# Designing a minibinder for anti-sigma F factor

The target is anti-sigma F factor from Clostridia.

Target sequence: MINKITVRFTSNSSNEALSRIIITGFIMPLNPNVEEIADVKTAVSEAVTNCIVHAYKNNDNEIIELRATYTDKGKLAVSIKDYGCGIENIELARQPLYTTDKENERSGMGFSIMESFSDKIKVVSTVGKGTKVTLIKRICGNKQ

Starting binder: GKEEVERMIYNVFLASVENNPATLEAMKKSGKLDYAKLHDIVDAGVDEAMRQYYAKYGKGNVSPKELKRYFVPKLVKLIIRYLQQ

Backbone model:
């Protein structure tokens, strides 16, 4: 690990856009290519949106914590943490295209999208205490 | 092989775009995902990809759940990249 940021912001929807700007600026020293930048932005955007919509039910004054680190070999790890309702059955929630008639359809696609744009994701959750998603991606960068 | 399966997914992606032009154009113009509609498009495409896979390779090799774990992320990525163009 050669660099690290920790950012806390409210669950205001405008901060989803802010999170994309923050993570883009953070990874620039790795000289990411256009596709890598777009992938990271998409995965981070989805994780933050999941906090706002699913965890906080569009309440705009709760706290979201973004932490990011990278190594000199280009391993990026971004965690997005909420203090919301948590997830009762993580295994079920992470099944591809998971949804039920009882749940918000937005949450049924969220983890699928995060996985599509990351090399790996990790999810830790405790009901009533919140959820942390860690997005992992290797940034290979531009060859100049 | 893997190349044949990747081609199968790409052809399913093309069909998904052709079959859902108004829905995908609306998402592209708004810059916002309609998750319910995206779910339905991806679900239908994955069902077709699995049908083609089993027609070619038989059902004894891979369960539907395993095949979905493979197809869903690939199709999702192709569709979202299309929306971002």
């Amino acid at each position: 690990m050669i660099n690290k940021i920790t950012v806390r912001f409210t669950s205001n929807s405008s901060n989803e856009a802010l999170s994309r700007i923050i993570i883009t600026g953070f990874i620039m020293p790795l000289n990411p290519n256009v596709e890598e930048i777009a992938d990271v932005k998409t995965a981070v955007s989805e994780a933050v949106t999941n906090c706002i919509v699913h965890a906080y039910k569009n309440n705009d004054n709760e706290i979201i914590e973004l932490r990011a680190t990278y190594t000199d070999k280009g391993k990026l790890a971004v965690s997005i943490k909420d203090y919301g309702c948590g997830i009762e059955n993580i295994e079920l929630a992470r099944q591809p295209l998971y949804t039920t008639d009882k749940e918000n359809e937005r949450s049924g696609m969220g983890f699928s999208i995060m996985e599509s744009f990351s090399d790996k994701i990790k999810v830790v959750s405790t009901v009533g205490k919140g959820t942390k998603v860690t997005l992992i991606k290797r940034i290979c960068g531009n060859k100049q | 092989g893997k190349e044949e399966v990747e081609r199968m997914i790409y052809n399913v992606f093309l069909a998904s775009v052709e079959n859902n032009p108004a829905t995908l154009e609306a998402m592209k113009k708004s810059g916002k995902l309609d998750y319910a509609k995206l779910h339905d498009i991806v679900d239908a495409g994955v069902d077709e990809a699995m049908r083609q896979y089993y027609a070619k390779y038989g059902k004894g090799n891979v369960s539907p759940k395993e095949l979905k774990r493979y197809f869903v992320p690939k199709l999702v990525k192709l569709i979202i990249r299309y929306l971002q163009q």

The structures here are computed rather than measured, so every effect on binding is a prediction.

## Step 1: M50K and A55E

Problem: Relative to the starting design, is the M50K, A55E variant a tighter or a looser binder?

Solution: Neither; predicted affinity is about the same. Both positions lie on binder helix 3 and make no steady target contact before or after. Binder K68 gains contacts with target P96 and L97, to no evident benefit. The starting design remains the current lead.

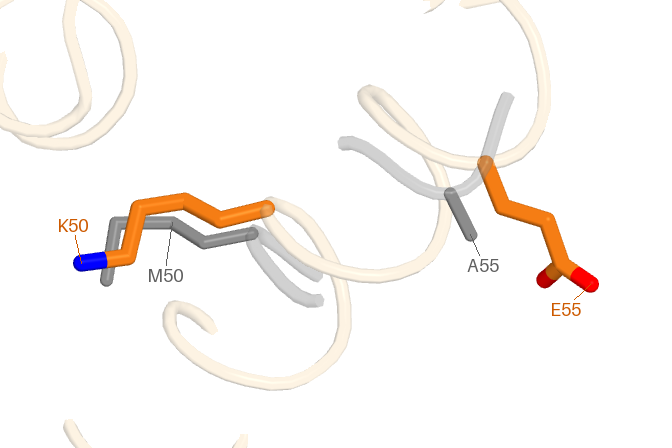
M50K and A55E, with old side chains gray and new ones orange; target residues, blue in these close-ups, are too distant to appear. The close-ups each come from a single predicted structure, whose polar contacts are dashed; the discussion ignores those that don't recur across predictions.

## Step 2: Y35F and R81I

Problem: Do Y35F and R81I reduce binding?

Solution: Yes, predicted binding falls sharply. On binder helix 3, F35 keeps the tyrosine's packing but lacks the hydroxyl that hydrogen-bonds to target E46. On helix 4, I81 loses arginine's salt bridge to target D39 and only grazes target F117. Binder I80 also leaves target I113. The lost hydroxyl is a plausible cause, but this pair cannot isolate it.

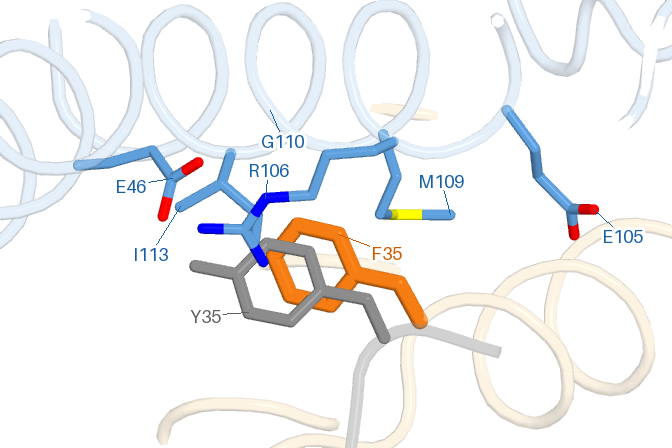
Y35F beside target E46, R106, M109 and I113.

## Step 3: A36K and I80V

Problem: Good or bad for binding: A36K with I80V?

Solution: Neither, by prediction. Binder K36, on helix 3, reaches target K102 and E105. The shorter V80, on helix 4, gives up target I113 but keeps F117. A slightly smaller hydrophobic residue seems tolerable there, though neither mutation is kept.

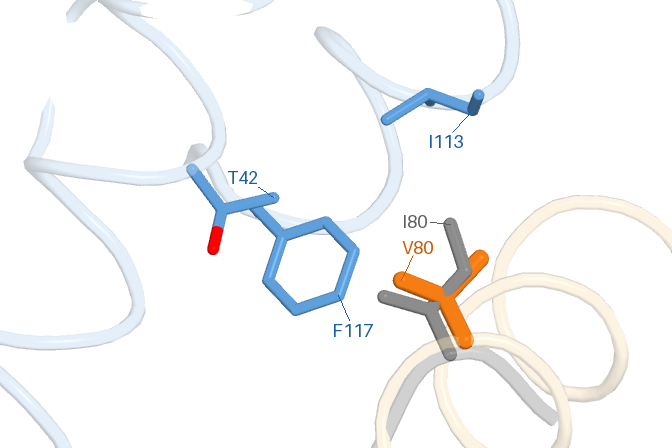
I80V near target T42, I113 and F117.

## Step 4: Y35W and A36G

Problem: If you tried Y35W and A36G, what would you anticipate for binding?

Solution: A predicted decline. Binder W35 still hydrogen-bonds to target E46, but trades packing on that residue for contact with target G110. Binder position 36 remains marginal. The larger ring may fit less well, or glycine may destabilize helix 3.

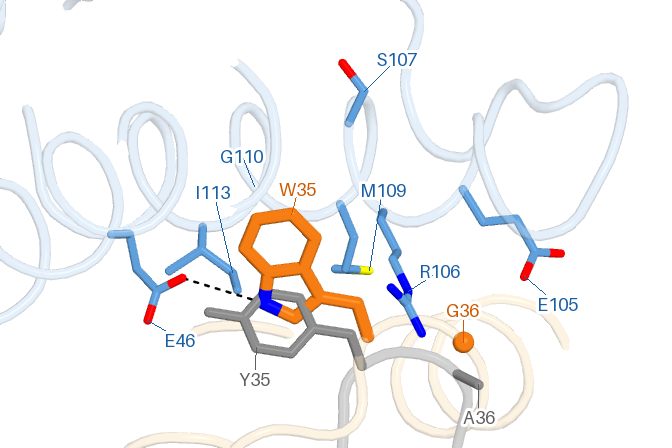
Y35W and A36G near target E46, R106, M109, G110 and I113.

## Step 5: A49L and P73L

Problem: How do A49L and P73L affect recognition of the target?

Solution: Predicted recognition improves. Binder position 49, on helix 3, has no steady target contact either way. On helix 4, L73 keeps the backbone hydrogen bond to target S116, while its packing shifts from that serine to target S112 and E115. Binder R69 gains a salt bridge to E115, though it also nears the like-charged target R94.

Leucine offers more nonpolar surface than proline and suits a helix better, which may explain the gain, although L49 could help within the binder. Both mutations enter the current lead.

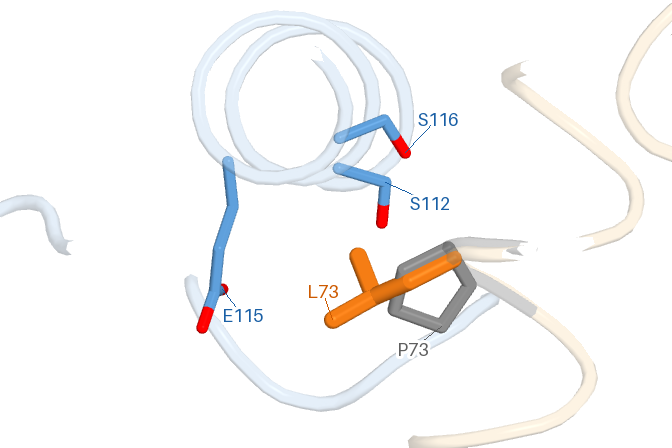
P73L beside target S112, E115 and S116.

## Step 6: D40S, L73M, I80A and Q84M

Problem: Relative to the current lead, does the D40S, L73M, I80A, Q84M variant bind more tightly or more loosely?

Solution: Far more loosely, by prediction. Binder M73 keeps leucine's contacts, and position 40 on helix 3 has none to lose. Binder A80 still meets target F117, but with little surface to offer, and M84 loses glutamine's hydrogen bond to target T42. Binder D43 also leaves target L97. The weakened end of helix 4 is a likely contributor.

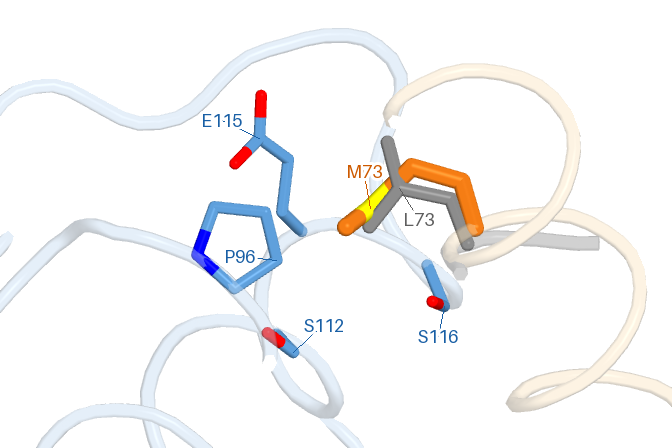
L73M near target P96, S112, E115 and S116.

## Step 7: H39G, D40K, L73K and R81K

Problem: Do H39G, D40K, L73K and R81K weaken binding?

Solution: Yes, greatly in the model, and the binder docks differently. Binder H39, on helix 3, hydrogen-bonds to the backbone of target L97 and packs against L97 and M109; glycine loses all of this. Binder K73 now pairs with target E35 and D39, K81 has no steady contact, and K40 merely brushes target G108. Losing the histidine may help dislodge the binder, and the new salt bridges do not compensate.

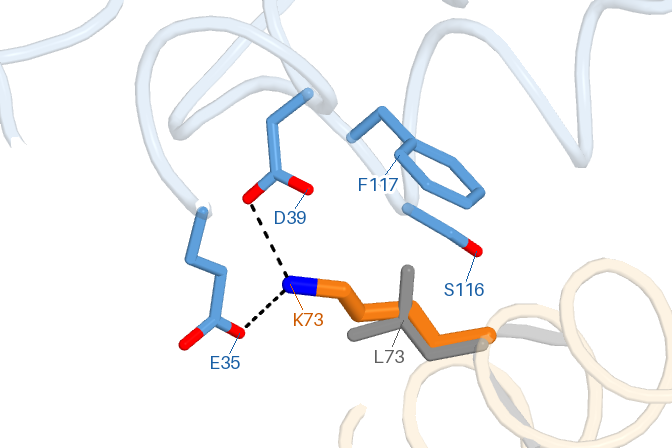
L73K, with the old binder laid onto the new pose, near target E35, D39, S116 and F117.

## Step 8: L33Y and L73K

Problem: Are L33Y and L73K good or bad for binding?

Solution: Neither; predicted binding holds. Y33, in a binder loop, settles against target I113, which leucine only grazes. Binder K73 leaves target S112 and E115, but packs on S116, keeps the backbone hydrogen bond there and adds one to the backbone of target S118. Lysine at 73 therefore need not be damaging. The current lead stays.

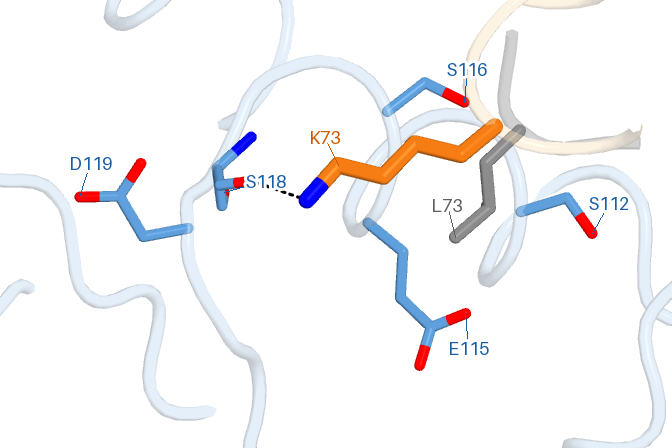
L73K near target S112, E115, S116 and S118.

## Step 9: L73N and K77S

Problem: What would you expect from L73N and K77S?

Solution: A decline in predicted binding. Binder N73 exchanges packing on target S112 and E115 for closer contact with S116, including another hydrogen bond. One helical turn along, S77 loses lysine's salt bridge to target D39 and its packing on S116. Since step 8 tolerates a similar packing shift at 73, suspicion falls on losing K77, though asparagine also suits helices poorly.

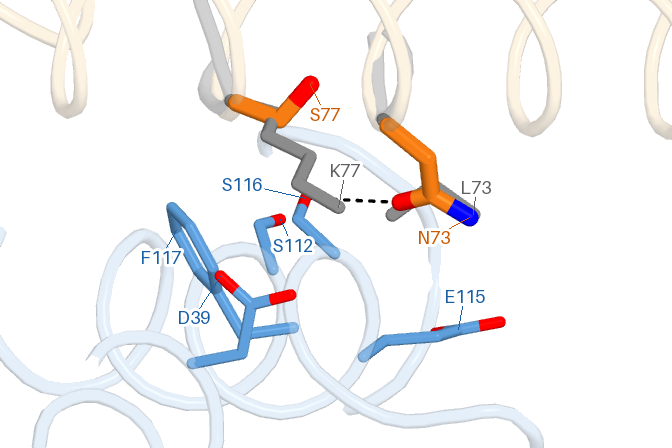
L73N and K77S near target D39, E115, S116 and F117.

## Step 10: L38F, V42F, K77S and I80F

Problem: What do L38F, V42F, K77S and I80F do to recognition?

Solution: Predicted recognition suffers badly, and no reliable bound arrangement emerges. In the current lead, L38 and V42 on helix 3 rest against target M109, V42 also meets L97, and I80 meets F117. Three added rings may overcrowd this surface just as serine removes the charge that pairs with target D39.

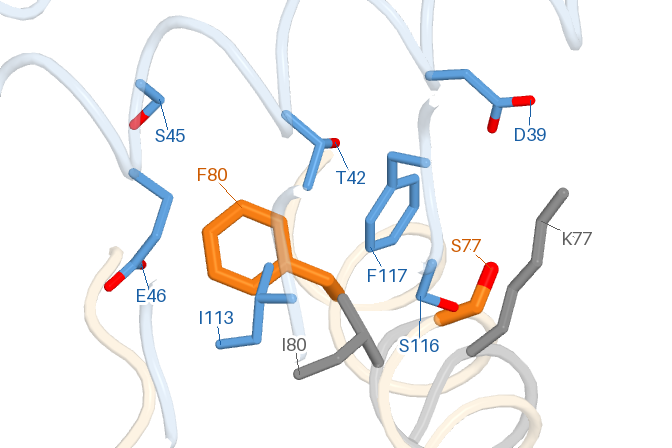
I80F and K77S near target D39, T42, I113 and F117.

## Step 11: A36K and R69S

Problem: Is the A36K, R69S variant tighter or looser than the current lead?

Solution: Neither; modelled affinity is about level. Binder K36 only brushes target E103. Binder S69 loses the salt bridge to target E115 and most contact with P96, but also escapes the like charge of target R94. Attraction and repulsion may roughly cancel here. The current lead keeps R69.

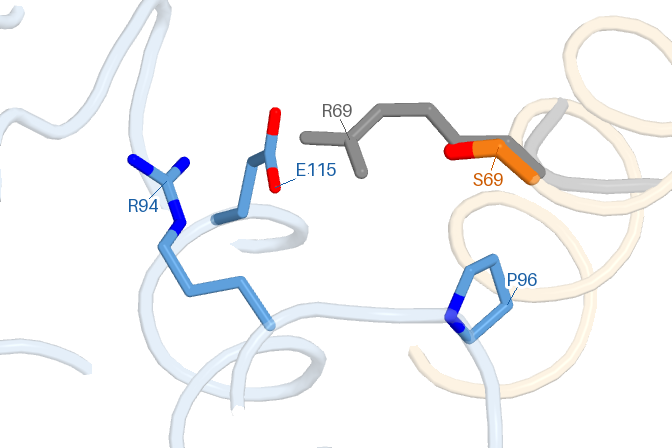
R69S near target R94, P96 and E115.

## Step 12: Y35S, K65I, L73F and R81S

Problem: Do Y35S, K65I, L73F and R81S reduce binding?

Solution: Yes, the predicted loss is severe, and the binder cannot be placed with confidence. In the current lead, Y35 hydrogen-bonds to target E46 and R106 and packs against both and M109. Serine is probably too short to do either job. However, binder L73 and R81 also contact the target, unlike K65 on helix 4, so the blame may be shared.

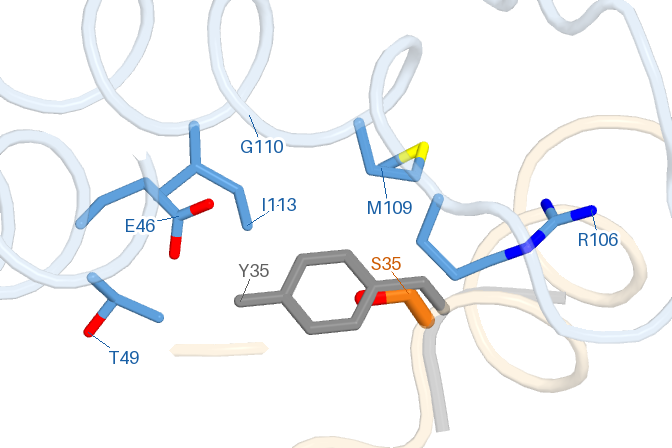
Y35S near target E46, R106, M109 and I113.

## Step 13: K37Y, V42T, D43Y and I80Y

Problem: Good or bad for binding: K37Y, V42T, D43Y and I80Y?

Solution: Very bad, by prediction. On binder helix 3, position 37 stays clear of the target and Y43 keeps contact with target L97. The more polar binder T42 loses L97 and scarcely reaches target M109. Binder Y80 adds contacts with target T42 and I113, yet binder Y35 loses M109. Disturbed hydrophobic packing around that methionine may outweigh the additions.

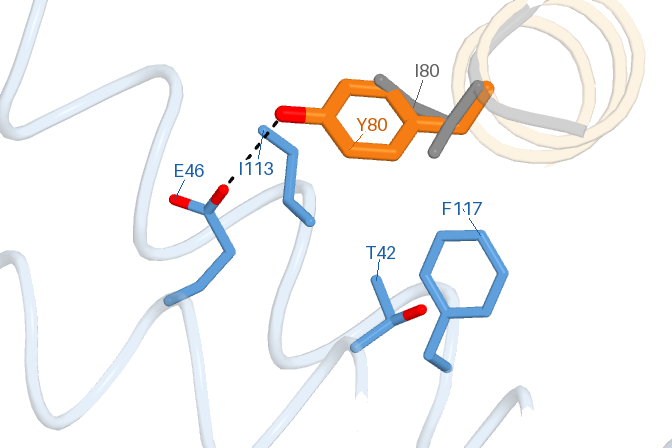
I80Y near target T42, E46, I113 and F117.

## Step 14: L33N and V76M

Problem: If you tried L33N and V76M, how would binding respond?

Solution: It is predicted to decline. Binder N33 loses leucine's faint contacts with target E46 and I113. On helix 4, M76 keeps target I113 and also reaches M109 and S116, while binder K77 approaches the like-charged target K137. That repulsion, or crowding by methionine, may matter, but the contacts give no clear explanation.

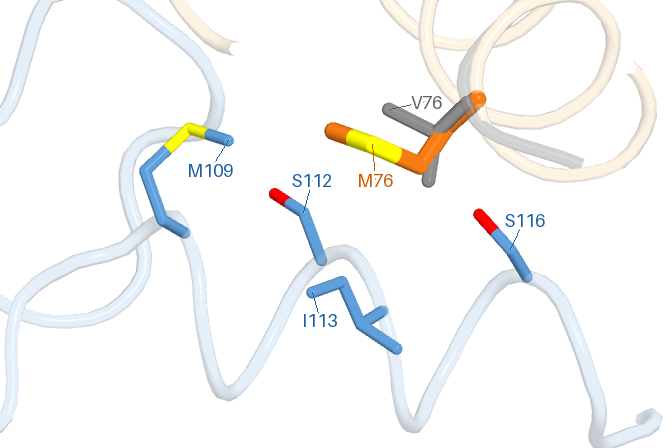
V76M near target M109, S112, I113 and S116.

## Step 15: A36K and K68L

Problem: How do A36K and K68L affect recognition?

Solution: Predicted recognition looks essentially the same. Binder K36 grazes target E105, and L68 on helix 4 packs against target P96, where lysine only brushes L97. Both positions appear peripheral, and neither mutation is kept.

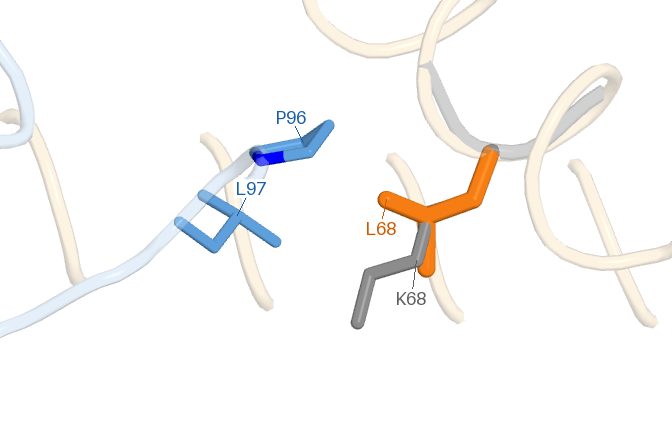
K68L beside target P96 and L97.

## Step 16: L38M, D40E, R69Y and L73I

Problem: Does the L38M, D40E, R69Y, L73I variant bind more tightly or more loosely than the current lead?

Solution: More loosely, in the model. Binder M38 nearly loses target M109, and E40 stays out of contact. Binder Y69 replaces the salt bridge to target E115 with a hydrogen bond and packing, while I73 keeps leucine's contacts and adds packing on target S116. Since step 11 tolerates losing that bridge, poorer packing on M109 is a likelier cause.

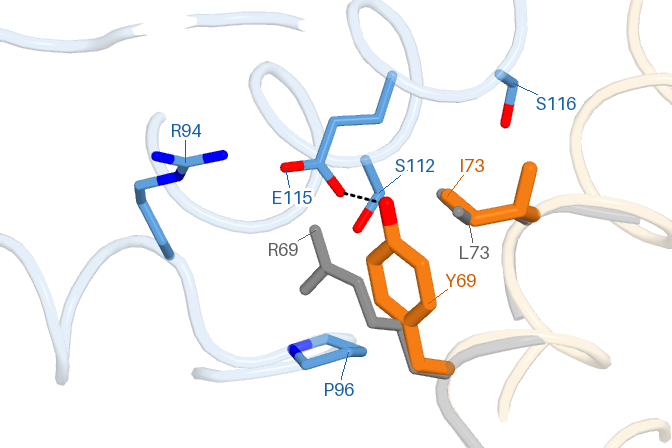
L73I and R69Y near target R94, P96, S112, E115 and S116.

## Step 17: L33K, Y35R, A36I and D40A

Problem: Do L33K, Y35R, A36I and D40A reduce binding?

Solution: Yes, they reduce predicted binding. Binder R35 forms a salt bridge to target E46 but loses the tyrosine's packing on E46, R106 and M109. Binder I36 gains target E103, K33 remains marginal, and A40 makes no steady contact. A complementary charge seems a poor substitute for a ring that both packs and hydrogen-bonds.

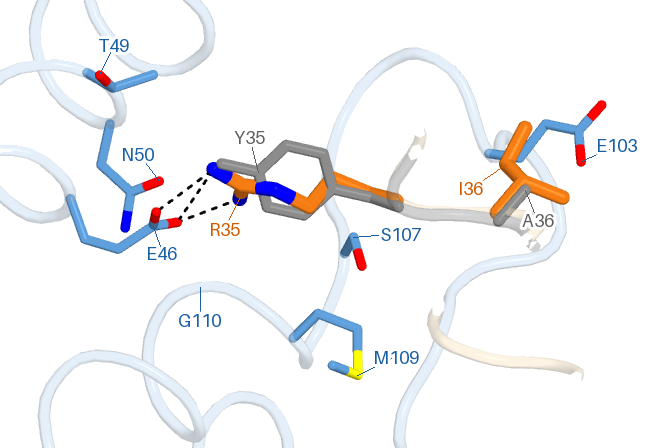
Y35R and A36I near target E46, E103 and M109.

## Step 18: R69K and I80W

Problem: Are R69K and I80W good or bad for binding?

Solution: Bad, by prediction. Binder K69 reproduces arginine's contacts. Binder W80 reaches beyond target F117 to I113 and M109, but binder Y35 and L38 both lose M109. The bulky ring appears to displace helix 3 from that methionine, echoing step 13.

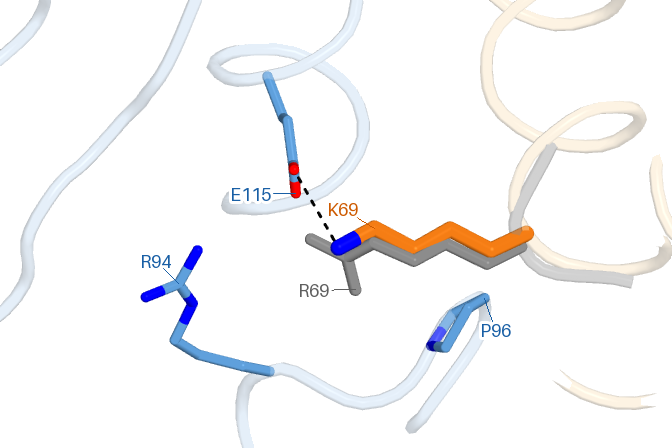
R69K near target R94, P96 and E115.

## Step 19: D43K, M50K, K68Q and R81E

Problem: What would you anticipate from D43K, M50K, K68Q and R81E?

Solution: An improvement in predicted binding. Binder K43 keeps contact with target L97, and binder V46 now joins it. Binder K50 has no steady contact, and Q68 only skims target P96 and L97. Binder E81 still packs on target F117, but trades the salt bridge to target D39 for like-charge proximity to E35 and D39.

The extra packing on L97 may help, but the contacts do not fully explain the gain, and no single mutation can claim it. The salt bridge from position 81 is evidently dispensable in this setting. All four mutations are kept.

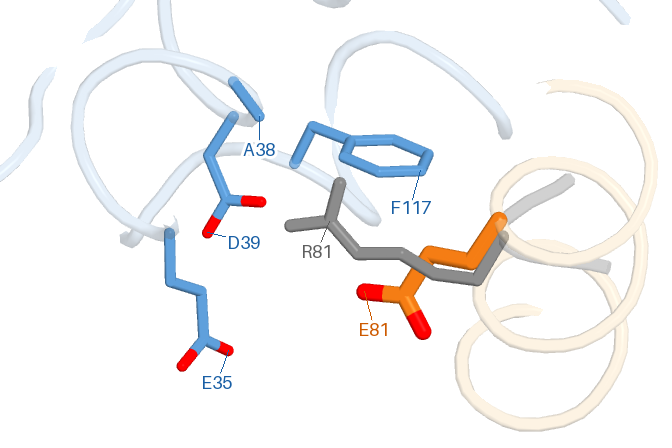
R81E near target E35, D39 and F117.

## What this target wants from a binder

The best design carries D43K, A49L, M50K, K68Q, P73L and R81E. It is predicted to bind far better than the start, with a confidently modelled interface.

Final binder: GKEEVERMIYNVFLASVENNPATLEAMKKSGKLDYAKLHDIVKAGVDELKRQYYAKYGKGNVSPKELQRYFVLKLVKLIIEYLQQ

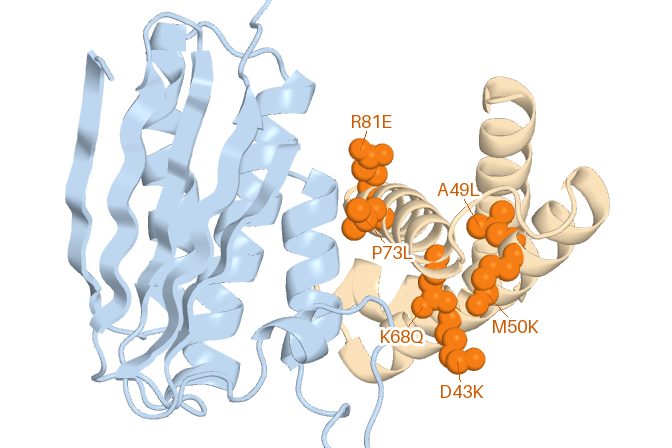
The final complex, target pale blue and binder pale orange, with side chains that differ from the start as orange spheres.

The predictions favor a closely fitted, largely hydrophobic face built from binder helices 3 and 4, although mutations made in groups leave each preference an inference. On helix 3, they favor tyrosine at 35, which hydrogen-bonds to target E46 and packs on R106 and M109. Binder L38, H39 and V42 cover target M109, while H39, V42, K43 and V46 gather around L97.

On helix 4, they favor compact hydrophobic residues: V72 against target P96 and L97, V76 against I113, and I80 against I113 and F117. Leucine suits binder position 73 beside target S112, E115 and S116, though lysine is tolerated. Polar support comes from binder K77 pairing with target D39 and Q84 hydrogen-bonding to target T42. Binder positions 36, 68 and 69 appear forgiving.

The predictions argue against replacing binder Y35, shortening H39 or K77, putting a polar or bulky residue at 42, or using alanine or an aromatic ring at 80. Above all, they discourage adding contacts at the expense of the packing on target M109.